# Substitutions in a minibinder against a TIGR02444 family protein

The target is a TIGR02444 family protein from Caulobacterales.

Target sequence: MRLWQWALEVYVRPSVAGACLSLQDGHGQNVPYLLWAAWRASEGRAADVKAAAQLVRRWDAEVGSPLRAIRRAIKPAWPGIDDGAREDFRNAVKDIELHGEKVLMESLEALSGEPGPALDVFDTLLEAARASGDPPRDGALRALSDALGGPAA

Starting binder: SAGEEILYYFVFVRNGEPNLDDDMKKRVKKFASKSPKRLKIMKNFIEDVKENRPKIAKQMEEVLK

Folding the sequences together gives this model.
């Protein structure tokens, strides 16, 4: 299954969003990156995890975070700028932020190897988390692994 | 799809808006009103994010009333 389609299916599962938020907020993890790691485990795909983590850091620093900052800066009224026009522009930035996450996930998919025998989801998440910075405590990664239900049946 | 809308809300929630804007309130209401299944999906999402984003979760609950 393609990564983006898989992500759309897992986000509606109970506990997935909560586990992702805990890893982001409490442990500094990138949610699309961790979901990529879980997906590649379920598909048994090899990857250069350090290269993936570097790609994610650069994309967030140069694209993701700046777009979020623009969206936040234009939330209040701006003297001399029409309120309706500013709000429409802000909604367009929200759409671009989502599109940017899709671009990142598809690029992470493209650097992943061919499908093979499923890998352990928790171990793969732990490897990915260690490659991206401060490792989360095992409980937070276990919660995400459990919410995803392990490899796809 | 329902998954695309949930991901849209999750990007917004995850990326740190402290309050729902009017556009997001309209989207949440429209999504939840389309079917009982979508309402259940939205309620599950609200429960999932409540611990980490209590203000947003409460605002989403108010939209569903």
């Amino acid at each position: 299954m393609r990564l983006w389609q898989w992500a759309l299916e897992v986000y509606v599962r109970p506990s997935v969003a909560g586990a992702c938020l805990s890893l982001q907020d409490g442990h500094g993890q990138n949610v699309p990156y961790l979901l990529w790691a879980a997906w590649r485990a379920s598909e048994g795909r090899a990857a250069d995890v350090k290269a993936a983590a570097q790609l994610v850091r650069r994309w967030d620093a140069e694209v993701g975070s700046p777009l979020r900052a623009i969206r936040r800066a234009i939330k209040p009224a701006w003297p001399g700028i029409d309120d309706g026009a500013r709000e429409d522009f802000r909604n367009a930035v929200k759409d671009i932020e989502l599109h940017g996450e899709k671009v990142l996930m598809e690029s992470l998919e493209a650097l992943s190897g061919e499908p093979g025998p499923a890998l352990d989801v928790f171990d793969t998440l732990l490897e990915a988390a260690r490659a991206s910075g401060d490792p989360p405590r095992d409980g937070a990664l276990r919660a995400l692994s459990d919410a995803l239900g392990g490899p796809a049946a | 799809s329902a998954g695309e809308e949930i991901l849209y809300y999750f990007v917004f929630v995850r990326n740190g808006e402290p309050n729902l804007d009017d556009d997001m309130k309209k989207r949440v209401k429209k999504f939840a009103s389309k079917s009982p299944k979508r309402l259940k999906i939205m309620k599950n999402f609200i429960e999932d994010v409540k611990e980490n984003r209590p203000k947003i979760a409460k605002q989403m609950e108010e939209v569903l009333k």

All structures and binding outcomes here are computational predictions, and none comes from an assay.

## Round 1: Y8F + I41H

Binder Tyr8, in helix 1, rests against target Lys94 and Leu98, while Ile41, in helix 3, meets target Val12. Should you worry that Y8F + I41H might wreck binding?

No, predicted binding is about the same, and the starting design remains the baseline, the best so far. Both positions keep their partners, and Phe8 adds target Asp95. The tyrosine hydroxyl seems dispensable.

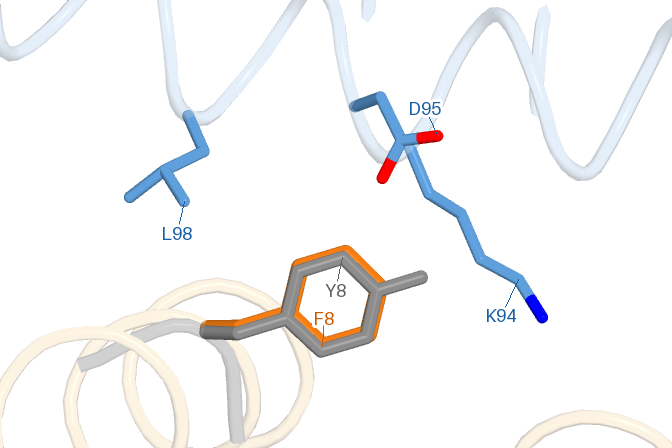
Y8F beside target Lys94, Asp95 and Leu98, with the old side chain gray, the new one orange and target residues blue. These views use one predicted model apiece and draw its polar contacts as dashes; the description keeps to bonds found in a majority of the models.

## Round 2: E4D + V49E

Binder Glu4 lies against target Leu8, and Val49, in helix 3, against target Leu21. Were the binder to carry E4D + V49E, how would it fare?

Likely worse than the baseline, which stays. Both new residues only graze their leucines, and binder Ile6 loses target Tyr11. Aspartate may be too short, or a charge unwelcome beside Leu21.

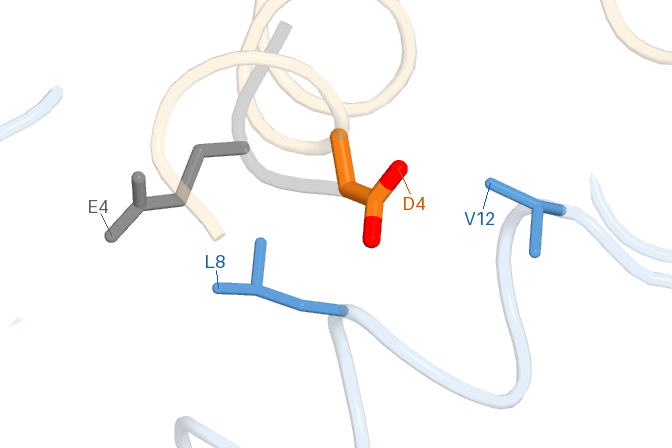
E4D near target Leu8 and Val12.

## Round 3: F12L + D23E

Binder Phe12, in helix 1, touches target Lys94. Asp23, in helix 2, forms a salt bridge with that lysine and touches target Asn91. What does F12L + D23E do to binding?

It strengthens predicted binding, and the pair enters the baseline. Leu12 reaches target Arg71 as well as Lys94, while Glu23 keeps Asn91 but loses the bridge. A smaller residue may fit better at 12, though neither substitution is tested alone.

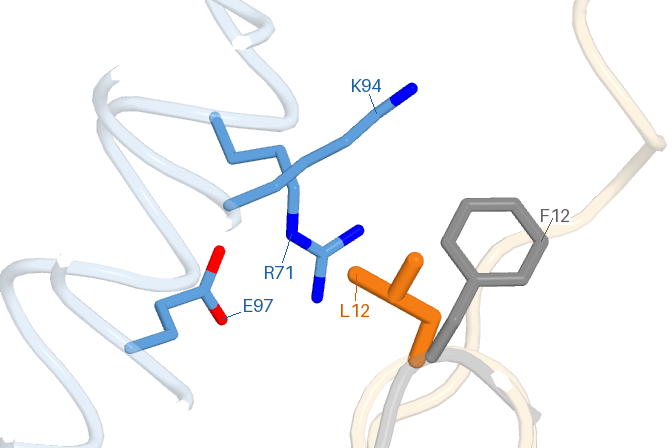
F12L among target Arg71, Lys94 and Glu97.

## Round 4: K37M + R53I

Binder Lys37 just brushes target Ala153. Arg53, in the loop after helix 3, leans on target Leu21 and pairs with Asp25. Is K37M + R53I cause for concern?

Yes, binding is predicted to worsen, so the pair is dropped. Met37 makes no lasting contact, and Ile53 keeps Leu21 but cannot form the salt bridge. Some feature of arginine may be missed, though Met37 could also contribute.

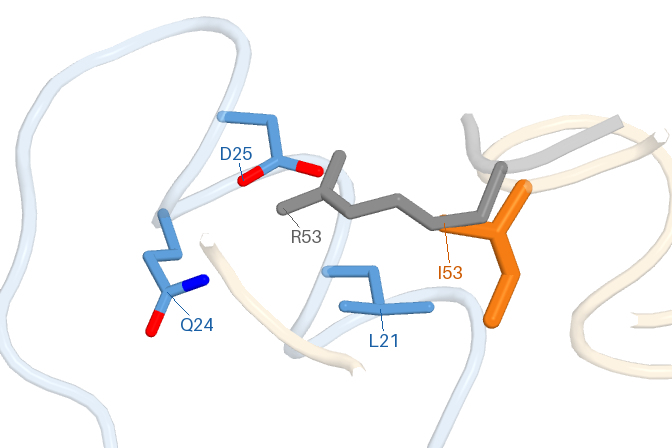
R53I near target Leu21, Gln24 and Asp25.

## Round 5: N52E

Binder Asn52, in helix 3, sits against target Leu21. How would a binder with N52E compare?

Likely on par with the baseline, which is kept. Glu52 retains Leu21 but brings its negative charge close to target Asp25. Any repulsion appears mild or offset elsewhere.

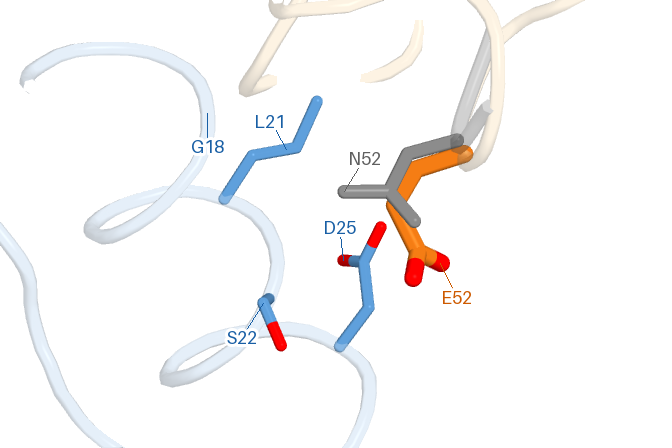
N52E with target Gly18, Leu21, Ser22 and Asp25.

## Round 6: G3L + D48Y

Binder Gly3 skims target Leu8 and Val12. Asp48, in helix 3, touches target Ser15 and Ala17 and hydrogen-bonds to the Ser15 backbone. What does G3L + D48Y do to binding?

It greatly weakens predicted binding, and the pair is discarded. Leu3 settles against Leu8 and Val12, but Tyr48 shifts to target Val12, Arg13 and Pro14, losing the backbone bond. Binder Ile6, Ile41 and Phe45 also lose contacts, suggesting that added bulk at either site displaces the helices.

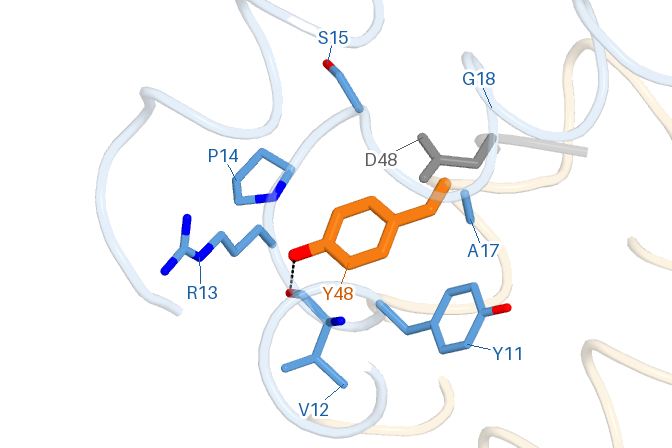
D48Y beside target Val12, Arg13, Pro14, Ser15 and Ala17.

## Round 7: V49D + R53Q

Binder Val49 and Arg53 both contact target Leu21, and the arginine also pairs with target Asp25. Might V49D + R53Q damage binding?

Yes, predicted binding is far worse, and the baseline stands. The binder cannot be placed reliably, so its contacts are unknown. Plausibly, adding an acid while removing a positive charge suits neither hydrophobic Leu21 nor acidic Asp25.

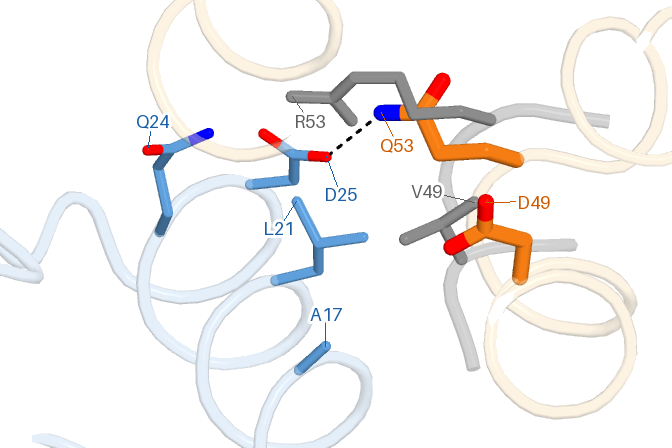
R53Q and V49D with target Ala17, Leu21, Gln24 and Asp25.

## Round 8: Y8K

In the current baseline, binder Tyr8 lies along target Lys94. How would the binder fare with Y8K?

Likely worse, so tyrosine stays. Lys8 touches target Leu98 and leaves Lys94. Since phenylalanine is tolerated here, a ring probably suits the lysine's hydrocarbon stem better than another positive charge does.

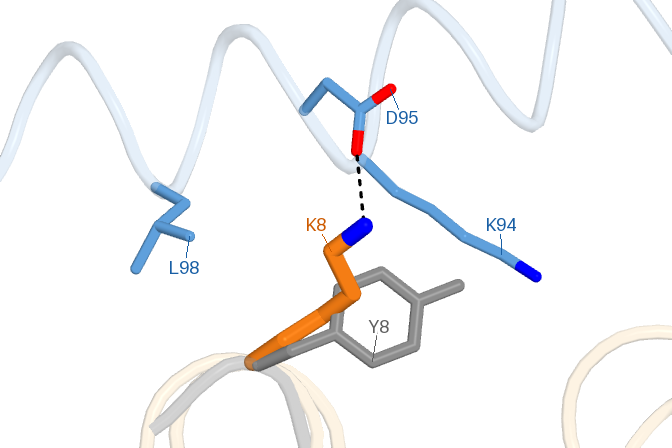
Y8K near target Lys94, Asp95 and Leu98.

## Round 9: M24I

Binder Met24, in helix 2, makes only glancing contact with target Lys94. What does M24I do to binding?

Nothing notable: predicted binding holds steady, and Met24 is retained. Ile24 sits more firmly against Lys94, but binder Glu23 loses target Asn91, so gains and losses may cancel.

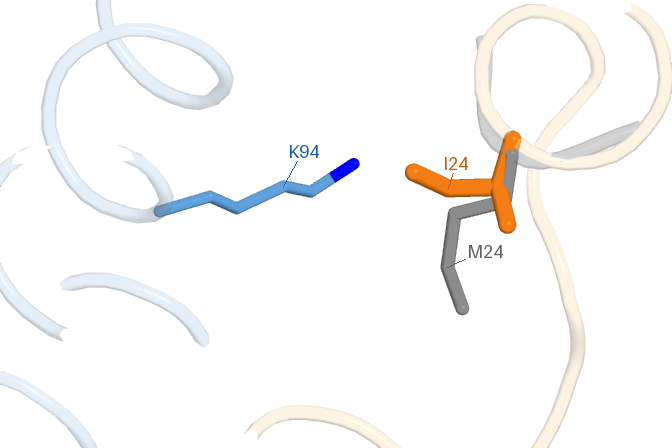
M24I beside target Lys94.

## Round 10: L12Q

Binder Leu12 nestles against target Arg71 and Lys94. Should you worry about L12Q?

No, it is predicted to enhance binding and joins the baseline. Gln12 keeps both contacts and adds a hydrogen bond to Arg71, while binder Tyr8 regains target Leu98. An amide probably suits these charged surroundings better than a purely hydrophobic side chain.

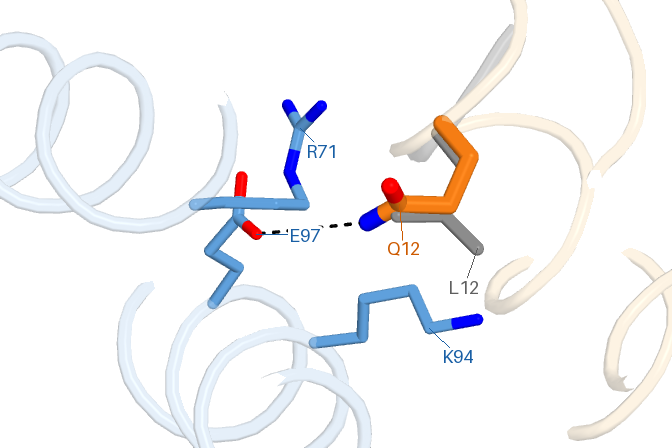
L12Q among target Arg71, Lys94 and Glu97.

## Round 11: D21L

Binder Asp21, in the loop before helix 2, forms salt bridges with target Arg90 and Lys94. Were it changed by D21L, how would the binder compare?

Likely far worse than the baseline, so Asp21 stays. Leu21 of the binder hardly reaches Arg90, and the bridges vanish, as does one between binder Arg27 and target Asp95. This positive patch appears to need an acidic partner.

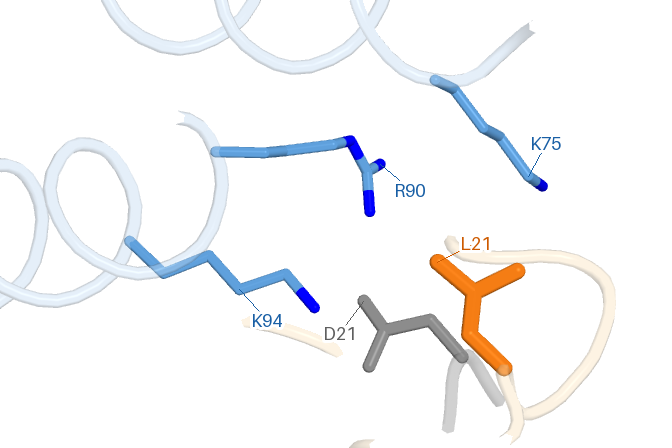
D21L near target Lys75, Arg90 and Lys94.

## Round 12: N15Y + V49L

Binder Asn15, just past helix 1, touches target Arg68, and its backbone hydrogen-bonds to target Arg72. Val49 rests on target Leu21. What does N15Y + V49L do to binding?

It strengthens predicted binding, and both substitutions carry forward. Tyr15 gives up the Arg72 bond but spans target Gln24 and Arg68, while Leu49 only grazes Leu21. Binder Asn19 gains a backbone hydrogen bond to target Lys75, and Glu17 loses its bridge to target Arg90. The ring's broader contact may help, but the credit belongs to the pair.

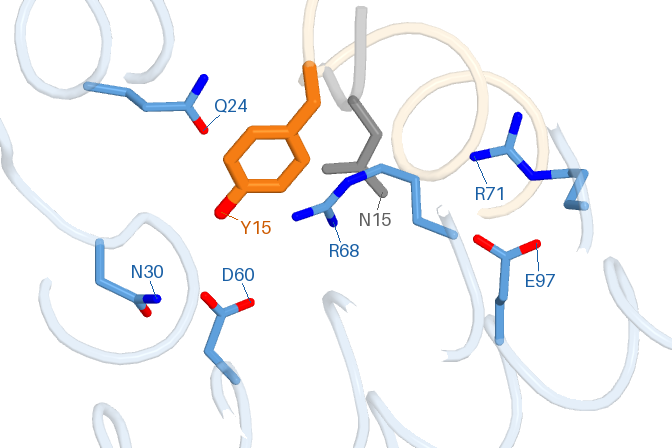
N15Y with target Gln24, Asn30, Asp60, Arg68, Arg71 and Glu97.

## Round 13: N52Y

Binder Asn52 now touches target Leu21 and hydrogen-bonds to Ser22. Could N52Y spoil binding?

No, it seems to leave predicted binding alone, and the baseline is unchanged. Tyr52 trades the hydrogen bond for contact across target Leu21, Ser22 and Asp25. As with glutamate, the position appears accommodating.

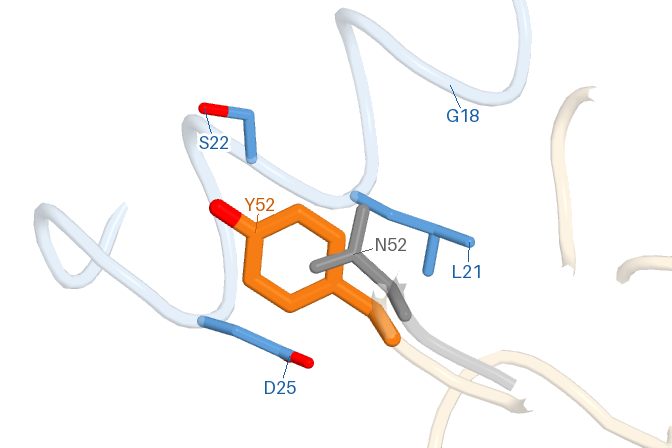
N52Y beside target Gly18, Leu21, Ser22 and Asp25.

## Round 14: V11A + N52I

Binder Val11, in helix 1, fits against target Glu97 and Glu101, while Asn52 meets target Leu21 and Ser22. How would V11A + N52I fare against the baseline?

Likely far worse, and neither is adopted. Ala11 scarcely reaches target Leu98 and Glu101, and binder Glu4 and Leu7 lose Leu98. Ile52 keeps its neighbors without the hydrogen bond. Because position 52 tolerates other changes, a gap left by alanine is the likelier cause, though it is not isolated.

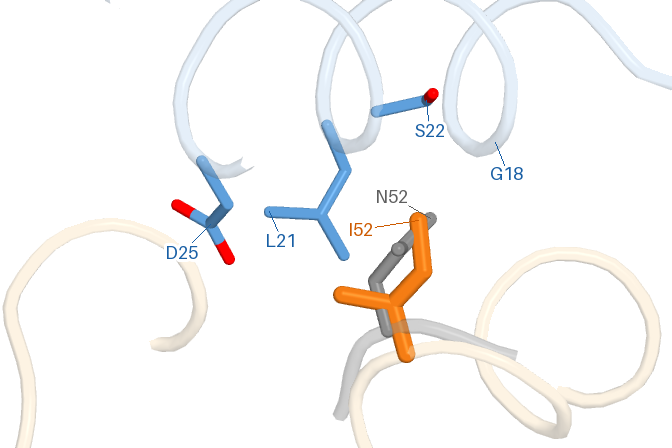
N52I with target Gly18, Leu21, Ser22 and Asp25.

## Round 15: S1T + R53K

Binder Ser1 lightly touches target Leu8, and Arg53 contacts target Leu21 and pairs with Asp25. What does S1T + R53K do to binding?

It sharply weakens predicted binding, so the baseline holds. Both positions keep their contacts, salt bridge included, so these do not explain the drop. Farther away, binder Glu4, Tyr15 and Asn19 lose contacts. Positive charge at 53 is evidently no guarantee.

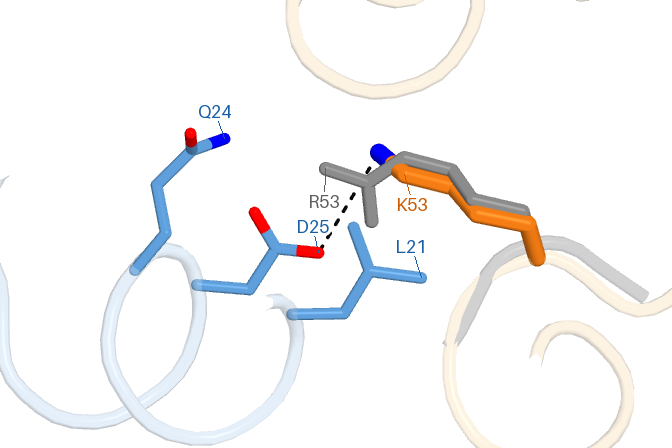
R53K near target Leu21, Gln24 and Asp25.

## Round 16: E17Y + D48Y

Binder Glu17, in a loop, forms salt bridges with target Arg71 and Arg72. Asp48 now hydrogen-bonds to the target backbone from Ser15 through Gly18. Should E17Y + D48Y worry you?

Yes, binding is predicted to worsen greatly, and the pair is set aside. Tyr17 exchanges the bridges for a hydrogen bond to target Arg90. Tyr48 touches target Pro14 and bonds to Ser15, but the backbone network is gone. Aspartate probably caps the start of that target helix in a way tyrosine cannot, though either substitution could drive the loss.

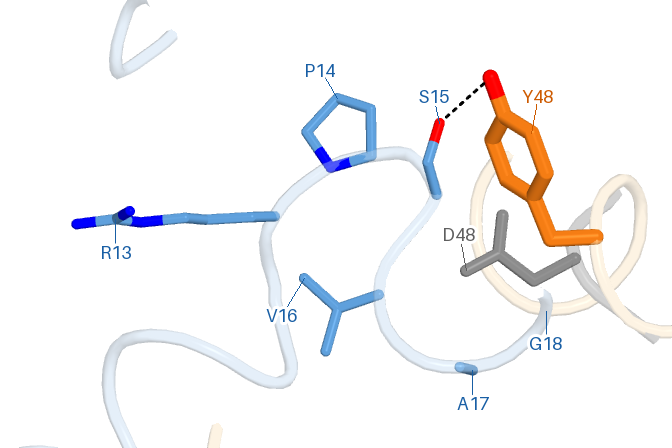
D48Y beside target Pro14, Ser15, Val16, Ala17 and Gly18.

## The final design

The best design comes from round 12 and carries F12Q + N15Y + D23E + V49L relative to the start. It is predicted to bind far better, with a confidently modelled interface.

Final binder: SAGEEILYYFVQVRYGEPNLDDEMKKRVKKFASKSPKRLKIMKNFIEDLKENRPKIAKQMEEVLK

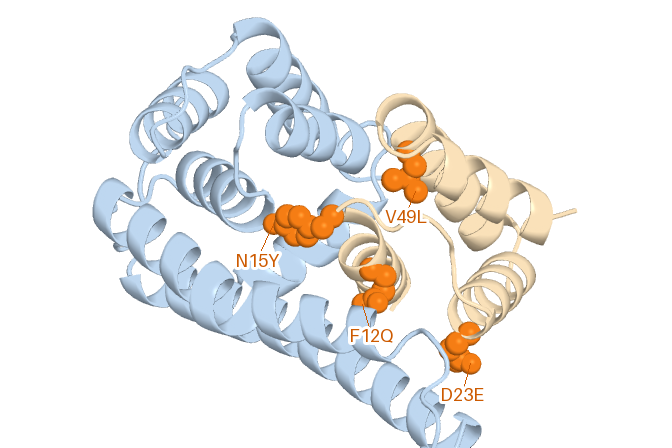
The final complex, with the target pale blue, the binder pale orange and side chains that differ from the start as orange spheres.

## What this target wants from a binder

The predictions favor a hydrophobic face on binder helix 1. Ile6, Leu7 and Phe10 cover target Trp4, Leu8, Tyr11, Ala17, Leu21 and Leu98, although these binder positions are never varied. Position 8 appears to prefer an aromatic ring over lysine, and position 11 valine over alanine.

Around the target's basic patch, the predictions favor polar partners: Gln12 for Arg71, Glu17 for Arg71 and Arg72, and Asp21 for Arg90 and Lys94. The evidence is clearest for Gln12 and Asp21, whose positions are each changed alone. Nearby, binder Arg14 pairs with target Glu101, and Tyr15 lies against target Gln24 and Arg68.

In and just after helix 3, the favored residues are Asp48 against the target backbone at Ser15 to Gly18, an uncharged hydrophobic residue at 49, and Arg53 beside target Asp25. Binder positions 24, 41 and 52 allow some variation.

The predictions argue against removing the acid at 21 and, on evidence from paired substitutions, against tyrosine at 17 or 48, acids at 49 and replacing Arg53, even with lysine.